The target is a NifU C-terminal domain-containing protein of the NIF FeS cluster assembly system, from the Patescibacteria group.

Target sequence: MIEQIEKILNEVRPGIQADGGDVRLKSVKDGVVTLKINGACAGCPMARLTLDDGVGKMIKDKIEEVYSVICE

Starting antibody Fv, with the heavy chain (HC) and light chain (LC) each numbered sequentially: VH: EVQLQQSGPELEKPGASVKISCMASGYTSPYIAVNWVKQSNGKSLEWIGNIFPYSEATRYNQKFKDKATLTVDKSSSTAYMQLKSLTSEDSAVYYCARNLPFSPFSGAFHYWGQGTSVTVSS VL: DIVMTQSPATLSVTPGDRVSLSCRASQSIRKSLHWYQQKSHESPRLLIKYSSPVGIPSRFSGSGSGSDFTLSINSVEPEDVGVYYCQNAYSPPLTFGSGTKLEIK

Predicted starting complex, target first:
């Protein structure tokens, strides 16, 4: 499960790093994946909405055990 | 290199509908939104909304939520915007735009279509 | 909605001049601002993402945070003629300034 999540994050990580940020898997607990986004857009409303509709949706759809993805 | 090819110019009567296409070629990511932008009088740029090809989730600028409908055909890498109940105020150039394949969070538009001119007769 | 105010509306310059284009947001957008160039009869082109040039000539630079932002061109070239737009990328709706037209006199 953690390995599958990291494969998905690796698809987007180079682009985030090119923007001066990063994305990390912080924890997986009881089907909840917690990600941490660092950098210029960290904590902005647009980044959270993009997570919800983009990468987070991909994680939930590709990994059956995951029912929620959140960003700190 | 990503290229966004839009459908051709449209001339319509008031009250009609029009559907504009935006087809991506080259490497694209289904997890990067397709954004739509209206440019009026060759100046004013307005974000209409976006759609995520994978999830098909949409988000609209409130100003356009009753005017525009965004859809996507995953199999052909084509996004669509339908404008309904056309008036002369809808006359503009409409662009589709996307971020880089690996840059989901910046809200920047790296790739732009060539634009589609919509003219609504008075 | 976050209103983006650009000034001046038109900037007439001589090649080689150093110029600065102003963009103000109606509230803090932290660093979530991008700059675009649109030449006559073309689609907009991303120039600056946040404060970093995007594969463009080094004479372009972006600065600022919060609500006040500046696009600088340290030596204008004739090919720089066009309209420059700033864009809020902090929160939807994404909003653009009204543009600054750069022209050569």
């Amino acid at each position: 499960m953690i390995e599958q999540i990291e494969k998905i994050l690796n698809e987007v990580r180079p682009g985030i790093q090119a923007d001066g940020g990063d994305v990390r898997l912080k924890s997986v607990k009881d089907g909840v994946v917690t990600l941490k986004i660092n950098g210029a857009c960290a904590g902005c409303p647009m980044a959270r909405l993009t997570l919800d509709d983009g990468v987070g949706k991909m994680i939930k759809d590709k990994i059956e055990e995951v029912y929620s993805v959140i960003c700190e | 290199e990503v290229q966004l090819q839009q459908s051709g110019p449209e001339l319509e009567k008031p009250g009609a509908s029009v559907k504009i296409s935006c087809m991506a070629s080259g490497y694209t990511s289904p997890y990067i939104a397709v954004n739509w932008v209206k440019q009026s009088n060759g100046k004013s740029l307005e974000w209409i909304g976006n759609i995520f090809p994978y999830s098909e989730a949409t988000r609209y600028n409130q100003k356009f939520k009753d005017k525009a409908t965004l859809t996507v055909d995953k199999s052909s890498s084509t996004a669509y915007m339908q404008l309904k109940s056309l008036t002369s105020e809808d006359s503009a150039v409409y662009y589709c735009a996307r971020n880089l394949p690996f840059s989901p969070f910046s809200g920047a538009f790296h790739y732009w279509g060539q634009g589609t001119s919509v003219t609504v007769s008075s | 909605d976050i209103v983006m105010t650009q000034s001046p509306a038109t900037l007439s310059v001589t090649p080689g001049d150093r110029v600065s284009l102003s963009c103000r947001a109606s509230q803090s957008i932290r660093k979530s601002l991008h700059w675009y160039q649109q030449k006559s009869h073309e689609s907009p082109r991303l120039l600056i993402k946040y404060s970093s040039p995007v594969g463009i000539p080094s004479r372009f630079s972006g600065s600022g945070s919060g609500s006040d932002f500046t696009l600088s061109i340290n030596s204008v070239e004739p090919e720089d003629v066009g309209v420059y737009y700033c864009q809020n990328a902090y929160s939807p709706p994404l909003t653009f300034g009204s543009g600054t037209k750069l022209e050569i006199k």

All structures and binding outcomes here are computed, not measured.

Trial 1 pairs HC P104L with LC R30G, which seems not to matter for predicted binding. In CDR-H3, the proline rests against the target's V12 and I16, while leucine keeps only I16. The glycine in CDR-L1 gives up arginine's hydrogen bond to the target's A42 backbone, and HC F105 loses touch with target T50. These contacts look dispensable here, so the starting design stays.

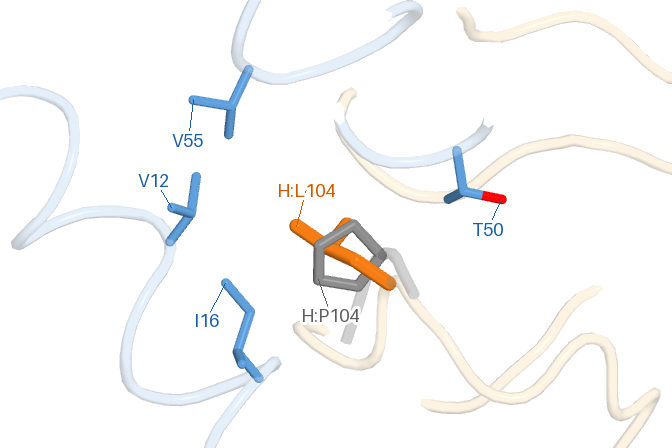
HC P104L near target V12, I16, T50 and V55, with the old side chain in gray, the new one in orange and target residues in blue. Throughout, dashed lines are the polar contacts of just the one model drawn; the text goes by what most predictions agree on, which may be fewer bonds.

Trial 2 is HC A57I, in CDR-H2. In terms of predicted binding, it is neither a gain nor a loss. Both side chains lie against the target's D53, so the extra hydrocarbon finds no new partner. A hydrogen bond appears between HC S106 and target D19, but the change is not kept.

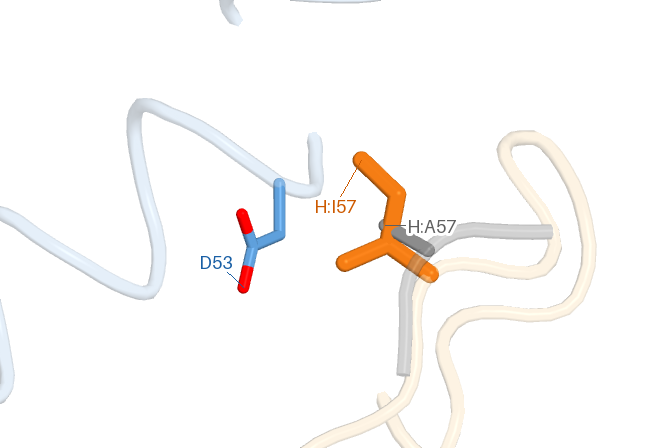
HC A57I beside target D53.

Trial 3, HC Y54F, is expected to leave the complex about as stable as before. This CDR-H2 tyrosine lies across the target's K57, M58 and D61 and hydrogen bonds to D61. Phenylalanine, lacking the hydroxyl, sits against M58 and K62 instead. New hydrogen bonds elsewhere, from HC Y31 to target E11 and from the HC S55 backbone to target K57, may compensate. The tyrosine stays.

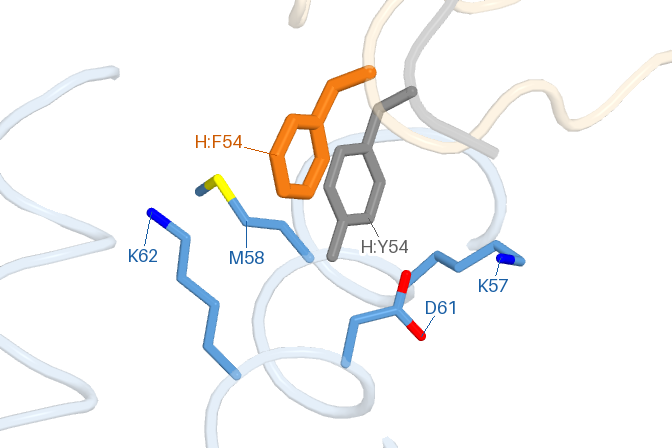
HC Y54F with target K57, M58, D61 and K62.

Trial 4 combines HC F102D, LC Y50V and LC Y90W, which makes for an essentially unchanged binder in the prediction. In CDR-H3, the aspartate loses the backbone hydrogen bonding to target G15 and I16, and in CDR-L2, valine no longer reaches target A40. The CDR-L3 tryptophan preserves tyrosine's contacts with target C44 and P45 and the backbone bond to M46, and adds G43. Gains and losses may cancel, and none of the changes is kept.

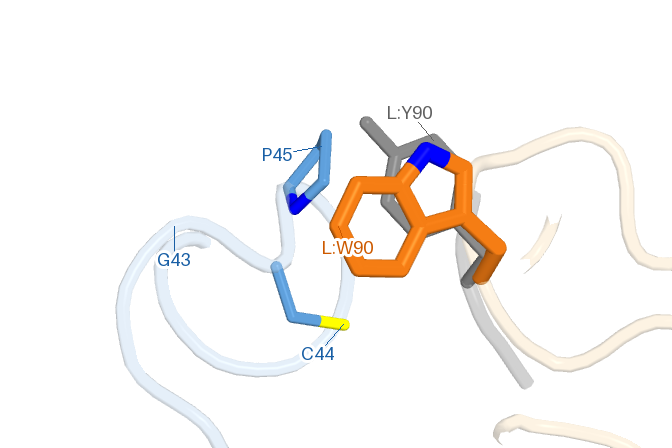
LC Y90W with target G43, C44 and P45.

Trial 5 brings in HC S55W and LC S91F, and the modelled binding is likely worse than that of the best design so far. The CDR-H2 serine hydrogen bonds to the target's D53 backbone and touches K57, while the CDR-L3 serine sits against target P45. The variant cannot be placed reliably on the target. Large rings may crowd these close approaches, but either change could be responsible, and both are dropped.

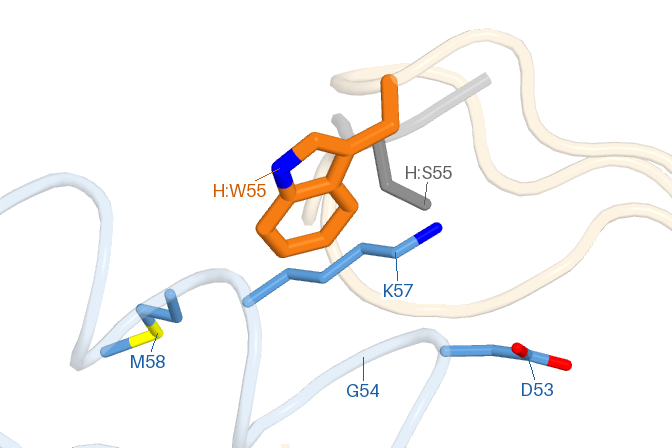
HC S55W with target D53, G54, K57 and M58.

Trial 6, with HC Y54V, LC S32F and LC S91T, is expected to leave binding about as it is. Valine is too short to keep tyrosine's hold on target K57, M58 and D61, and threonine only grazes P45. Meanwhile, the new CDR-L1 phenylalanine settles against the target's loop cysteines, C41 and C44, which serine hardly reached. Ring-to-sulfur contact is often favorable and may offset the losses. The starting design stays.

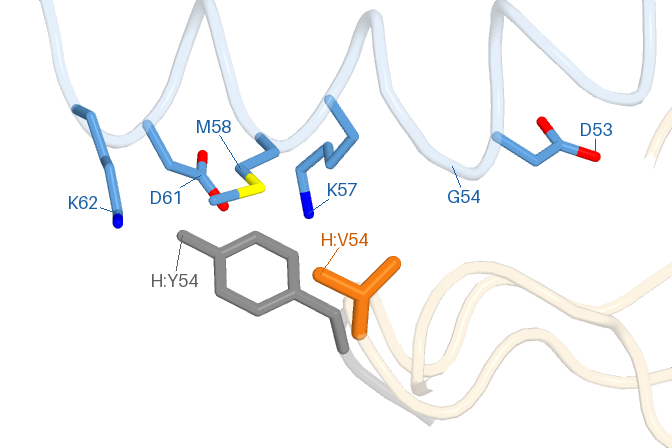
HC Y54V with target D53, G54, K57, M58, D61 and K62.

Trial 7 takes HC F102D alone, and it seems to make little difference to predicted binding. The backbone bonding to target G15 and I16 again disappears, leaving aspartate just brushing G15 and A18. HC P104 picks up G15, while HC Y31 and Y54 lose some of their hold on the helical stretch from target K57 to D61. The phenyl ring appears unnecessary, though the change is not kept.

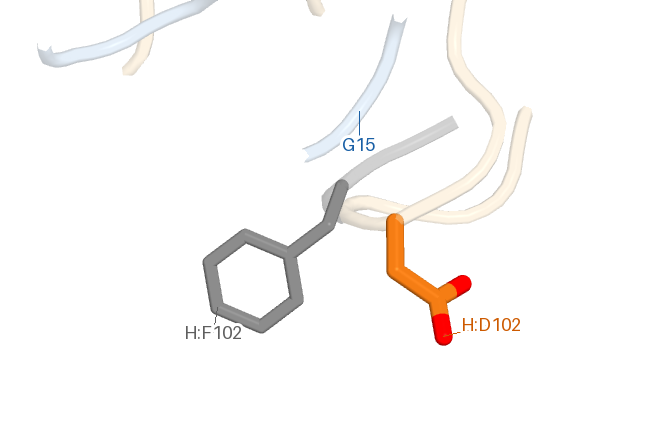
HC F102D near target G15, with the old binder laid onto the new pose.

Trial 8 is HC S106G. For computed binding, it is no real step forward or back from the best design so far. This CDR-H3 serine only skims target D19, and glycine only skims M46, so the position probably contributes little directly. The serine stays.

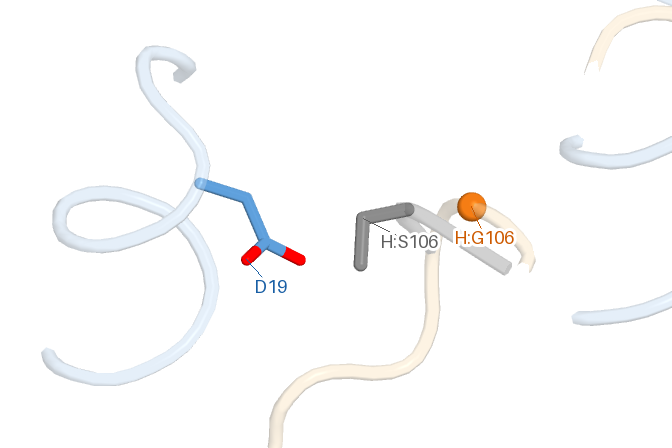
HC S106G near target D19.

Trial 9, HC R59W, is expected to leave the strength of the complex about the same. The CDR-H2 arginine leans on target L49 and forms a salt bridge with D53. Tryptophan keeps the L49 contact and offers D53 a hydrogen bond instead. A long side chain with a donor can apparently do this job without a charge. The change is not carried forward.

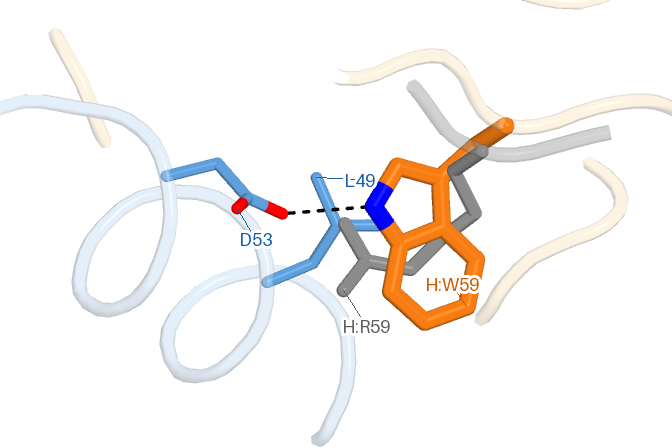
HC R59W with target L49 and D53.

Trial 10 makes three HC changes, Y31F, F102S and G107H, which together make for a better predicted binder. In CDR-H1, tyrosine touches just target M58, whereas phenylalanine nestles among E11, V12, V55 and M58. Without the hydroxyl, the ring plausibly fits this largely hydrophobic patch more easily. In CDR-H3, histidine reaches target M46 and hydrogen bonds to T50, where glycine had no lasting contact.

The serine at HC 102 gives up the backbone bonding to target G15 and I16. Target D19 also loses its salt bridge with LC K49 but gains a hydrogen bond from the HC F105 backbone. The new ring contacts are an appealing explanation, though no change is tested separately. All three go into the new best design so far.

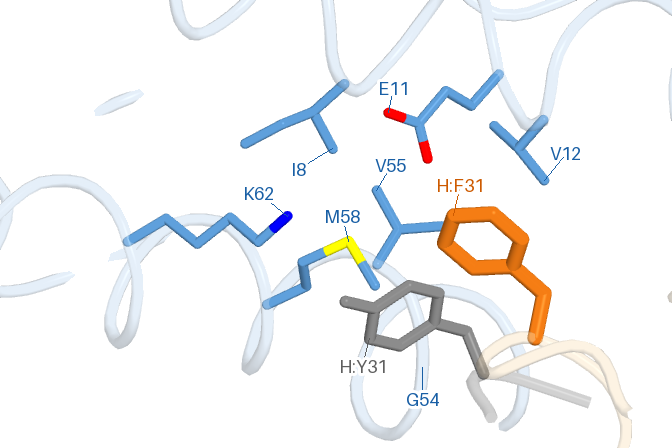
HC Y31F with target I8, E11, V12, G54, V55, M58 and K62.

Trial 11 adds LC K31N and LC P92E, and the modelled binding is likely better than that of the best design so far. Neither lysine nor asparagine at LC 31, in CDR-L1, makes lasting contact with the target. In CDR-L3, the proline lies against target P45 and M46, while glutamate lies against L49, presumably through its methylenes. These contacts do not explain the gain or show which change produces it. Both are kept.

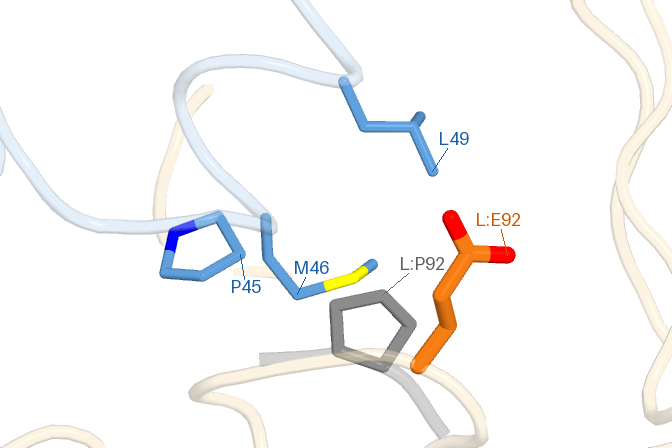
LC P92E with target P45, M46 and L49.

Trial 12 combines HC S103G, LC Y90R and LC E92F, and is expected to weaken binding severely. Glycine removes the CDR-H3 hydroxyl that bonds to target D19. Arginine replaces the ring covering target C44 and P45 with a flexible, charged chain, and phenylalanine adds bulk where glutamate meets L49. No dependable binding pose emerges, so the cause cannot be pinned down, and all three changes are dropped.

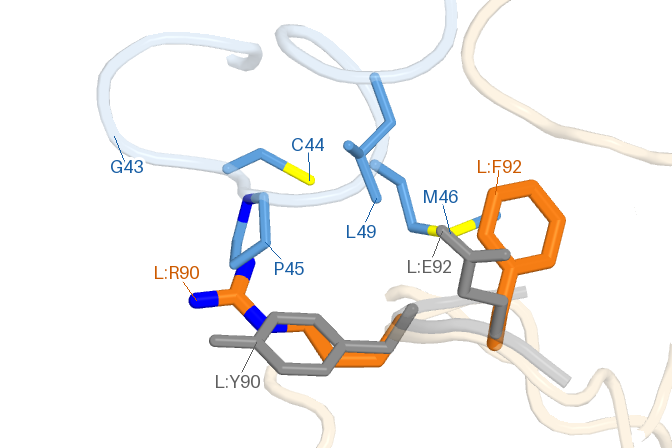
LC Y90R and LC E92F with target G43, C44, P45, M46 and L49.

Trial 13 pairs HC R59Y with HC P104R, which seems to hurt predicted binding badly. Tyrosine cannot reproduce arginine's salt bridge to target D53, although tryptophan managed without it earlier. The proline now sits against target G15, I16 and D19, with its backbone bonded to T50, and a long, charged arginine may be hard to fit there. That remains a guess, since the changes come together and the variant's placement is uncertain. Neither is kept.

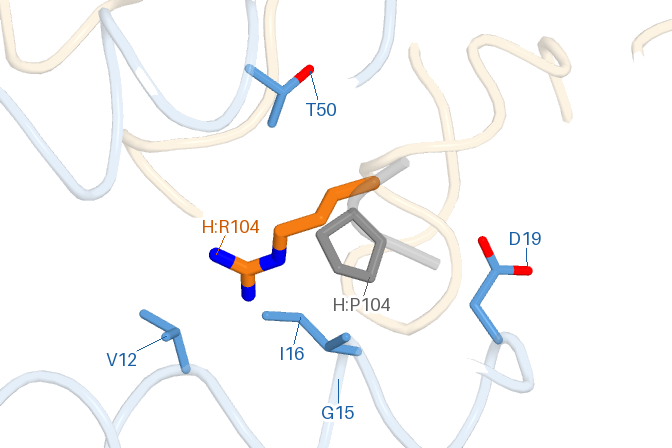
HC P104R with target V12, G15, I16, D19 and T50.

Trial 14 is LC Y50W. In terms of predicted binding, it is an improvement over the best design so far. The CDR-L2 tyrosine makes only glancing contact with target D19 and C41, while tryptophan presses against both. The broader ring probably fills the space between the helix and the cysteine loop. HC P104 also gains contact with target V12, while HC F31 loses G54. The tryptophan is carried forward.

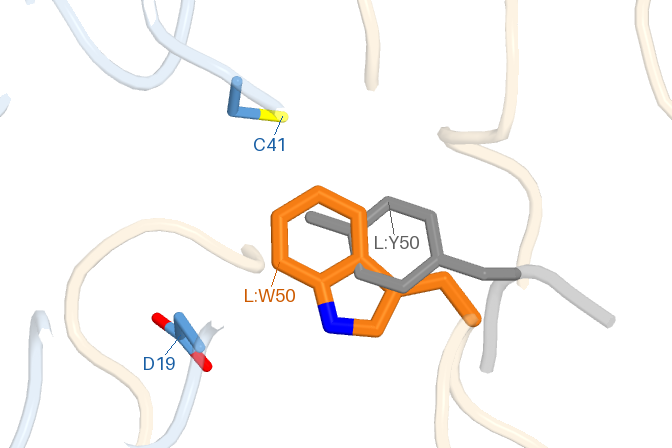
LC Y50W with target D19 and C41.

Trial 15, HC Y54D, is expected to weaken the complex. The tyrosine at this point rests on target M58 and K62. Aspartate forms a salt bridge with K62 but leaves M58, and HC P104 slips off target V12. An exposed ion pair is probably a poor trade for nonpolar contact, especially with the acidic target D61 nearby. That would fit phenylalanine and valine, both uncharged, being tolerated in earlier designs. The tyrosine stays.

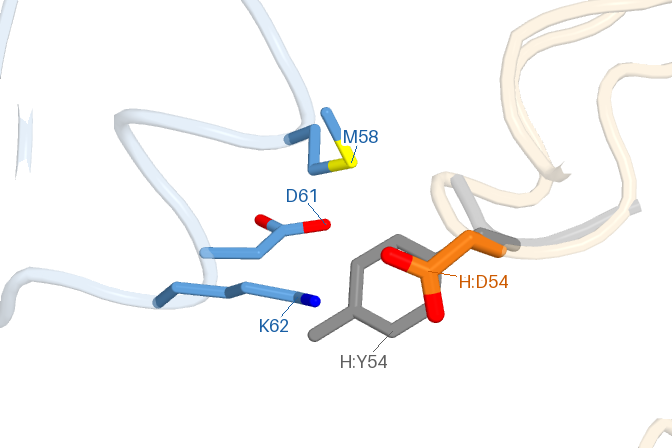
HC Y54D with target M58, D61 and K62.

Trial 16, LC E92Y, makes for a much worse predicted binder. Locally it looks harmless, since tyrosine keeps glutamate's contact with target L49 and adds M46. Elsewhere, though, HC F52 loses target L49, HC Y54 loses K62 and HC P104 loses V12. The ring may nudge the heavy chain out of position, although the contacts alone hardly account for so large a drop. The glutamate stays.

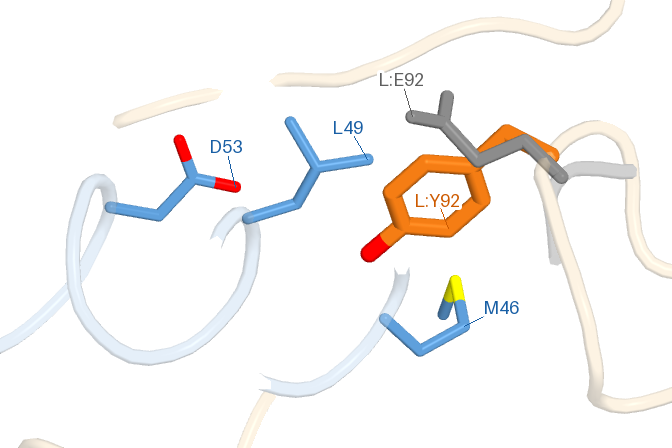
LC E92Y with target M46, L49 and D53.

Trial 17 tests HC P104L alone, and the modelled binding is likely on a par with the best design so far. Leucine keeps proline's contacts with target V12 and G15 and the backbone bond to T50, but loses I16. Its backbone also bonds to target D19, while HC S103 stops doing so. Either nonpolar residue appears workable, and the proline stays.

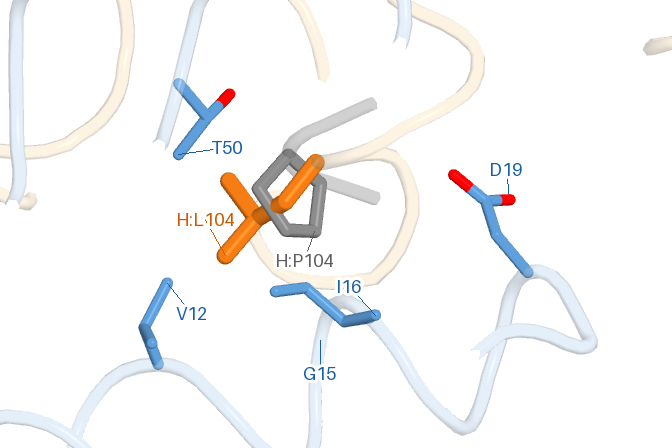
HC P104L with target V12, G15, I16, D19 and T50.

The best design overall is the one from trial 14, carrying HC Y31F, F102S and G107H with LC K31N, P92E and Y50W. It is predicted to bind far better than the starting design, with moderate confidence in the modelled interface.

Final sequence: VH: EVQLQQSGPELEKPGASVKISCMASGYTSPFIAVNWVKQSNGKSLEWIGNIFPYSEATRYNQKFKDKATLTVDKSSSTAYMQLKSLTSEDSAVYYCARNLPSSPFSHAFHYWGQGTSVTVSS VL: DIVMTQSPATLSVTPGDRVSLSCRASQSIRNSLHWYQQKSHESPRLLIKWSSPVGIPSRFSGSGSGSDFTLSINSVEPEDVGVYYCQNAYSEPLTFGSGTKLEIK

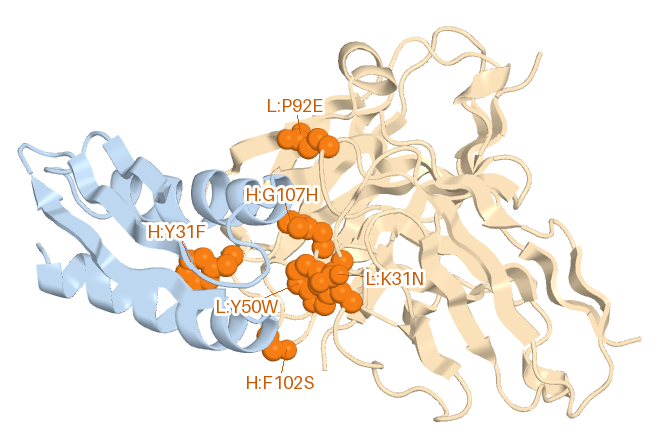
The whole final complex, with the target in pale blue, the binder in pale orange and side chains that differ from the start as orange spheres.

The predictions favor a binder that covers the target's hydrophobic helical surfaces with rings and other nonpolar side chains. HC F31 meets target I8, V12, V55 and M58, HC P104 meets V12, G15 and I16, and HC F105 meets I16, A47 and L51. HC F52 covers the helix from target L49 to G54, and HC 54 does best uncharged, with a ring able to reach M58. By the cysteine loop, the models favor tryptophan at LC 50 against target D19 and C41, and retain an aromatic at LC 90 over C44 and P45.

The preferred design also supplies hydrogen bond donors: HC S103 and the HC F105 backbone for target D19, HC H107 for T50, and HC S55 and R59 for D53, with tryptophan an acceptable substitute at HC 59. HC 102 needs no ring, and HC 57 and 106 show some latitude.

The clearest things to avoid, going by the predictions, are aspartate at HC 54 and tyrosine in place of glutamate at LC 92. Large rings at HC 55 or LC 91, arginine at HC 104 or LC 90, tyrosine at HC 59, glycine at HC 103 and phenylalanine at LC 92 also deserve caution, though each fares badly only in combination with other changes.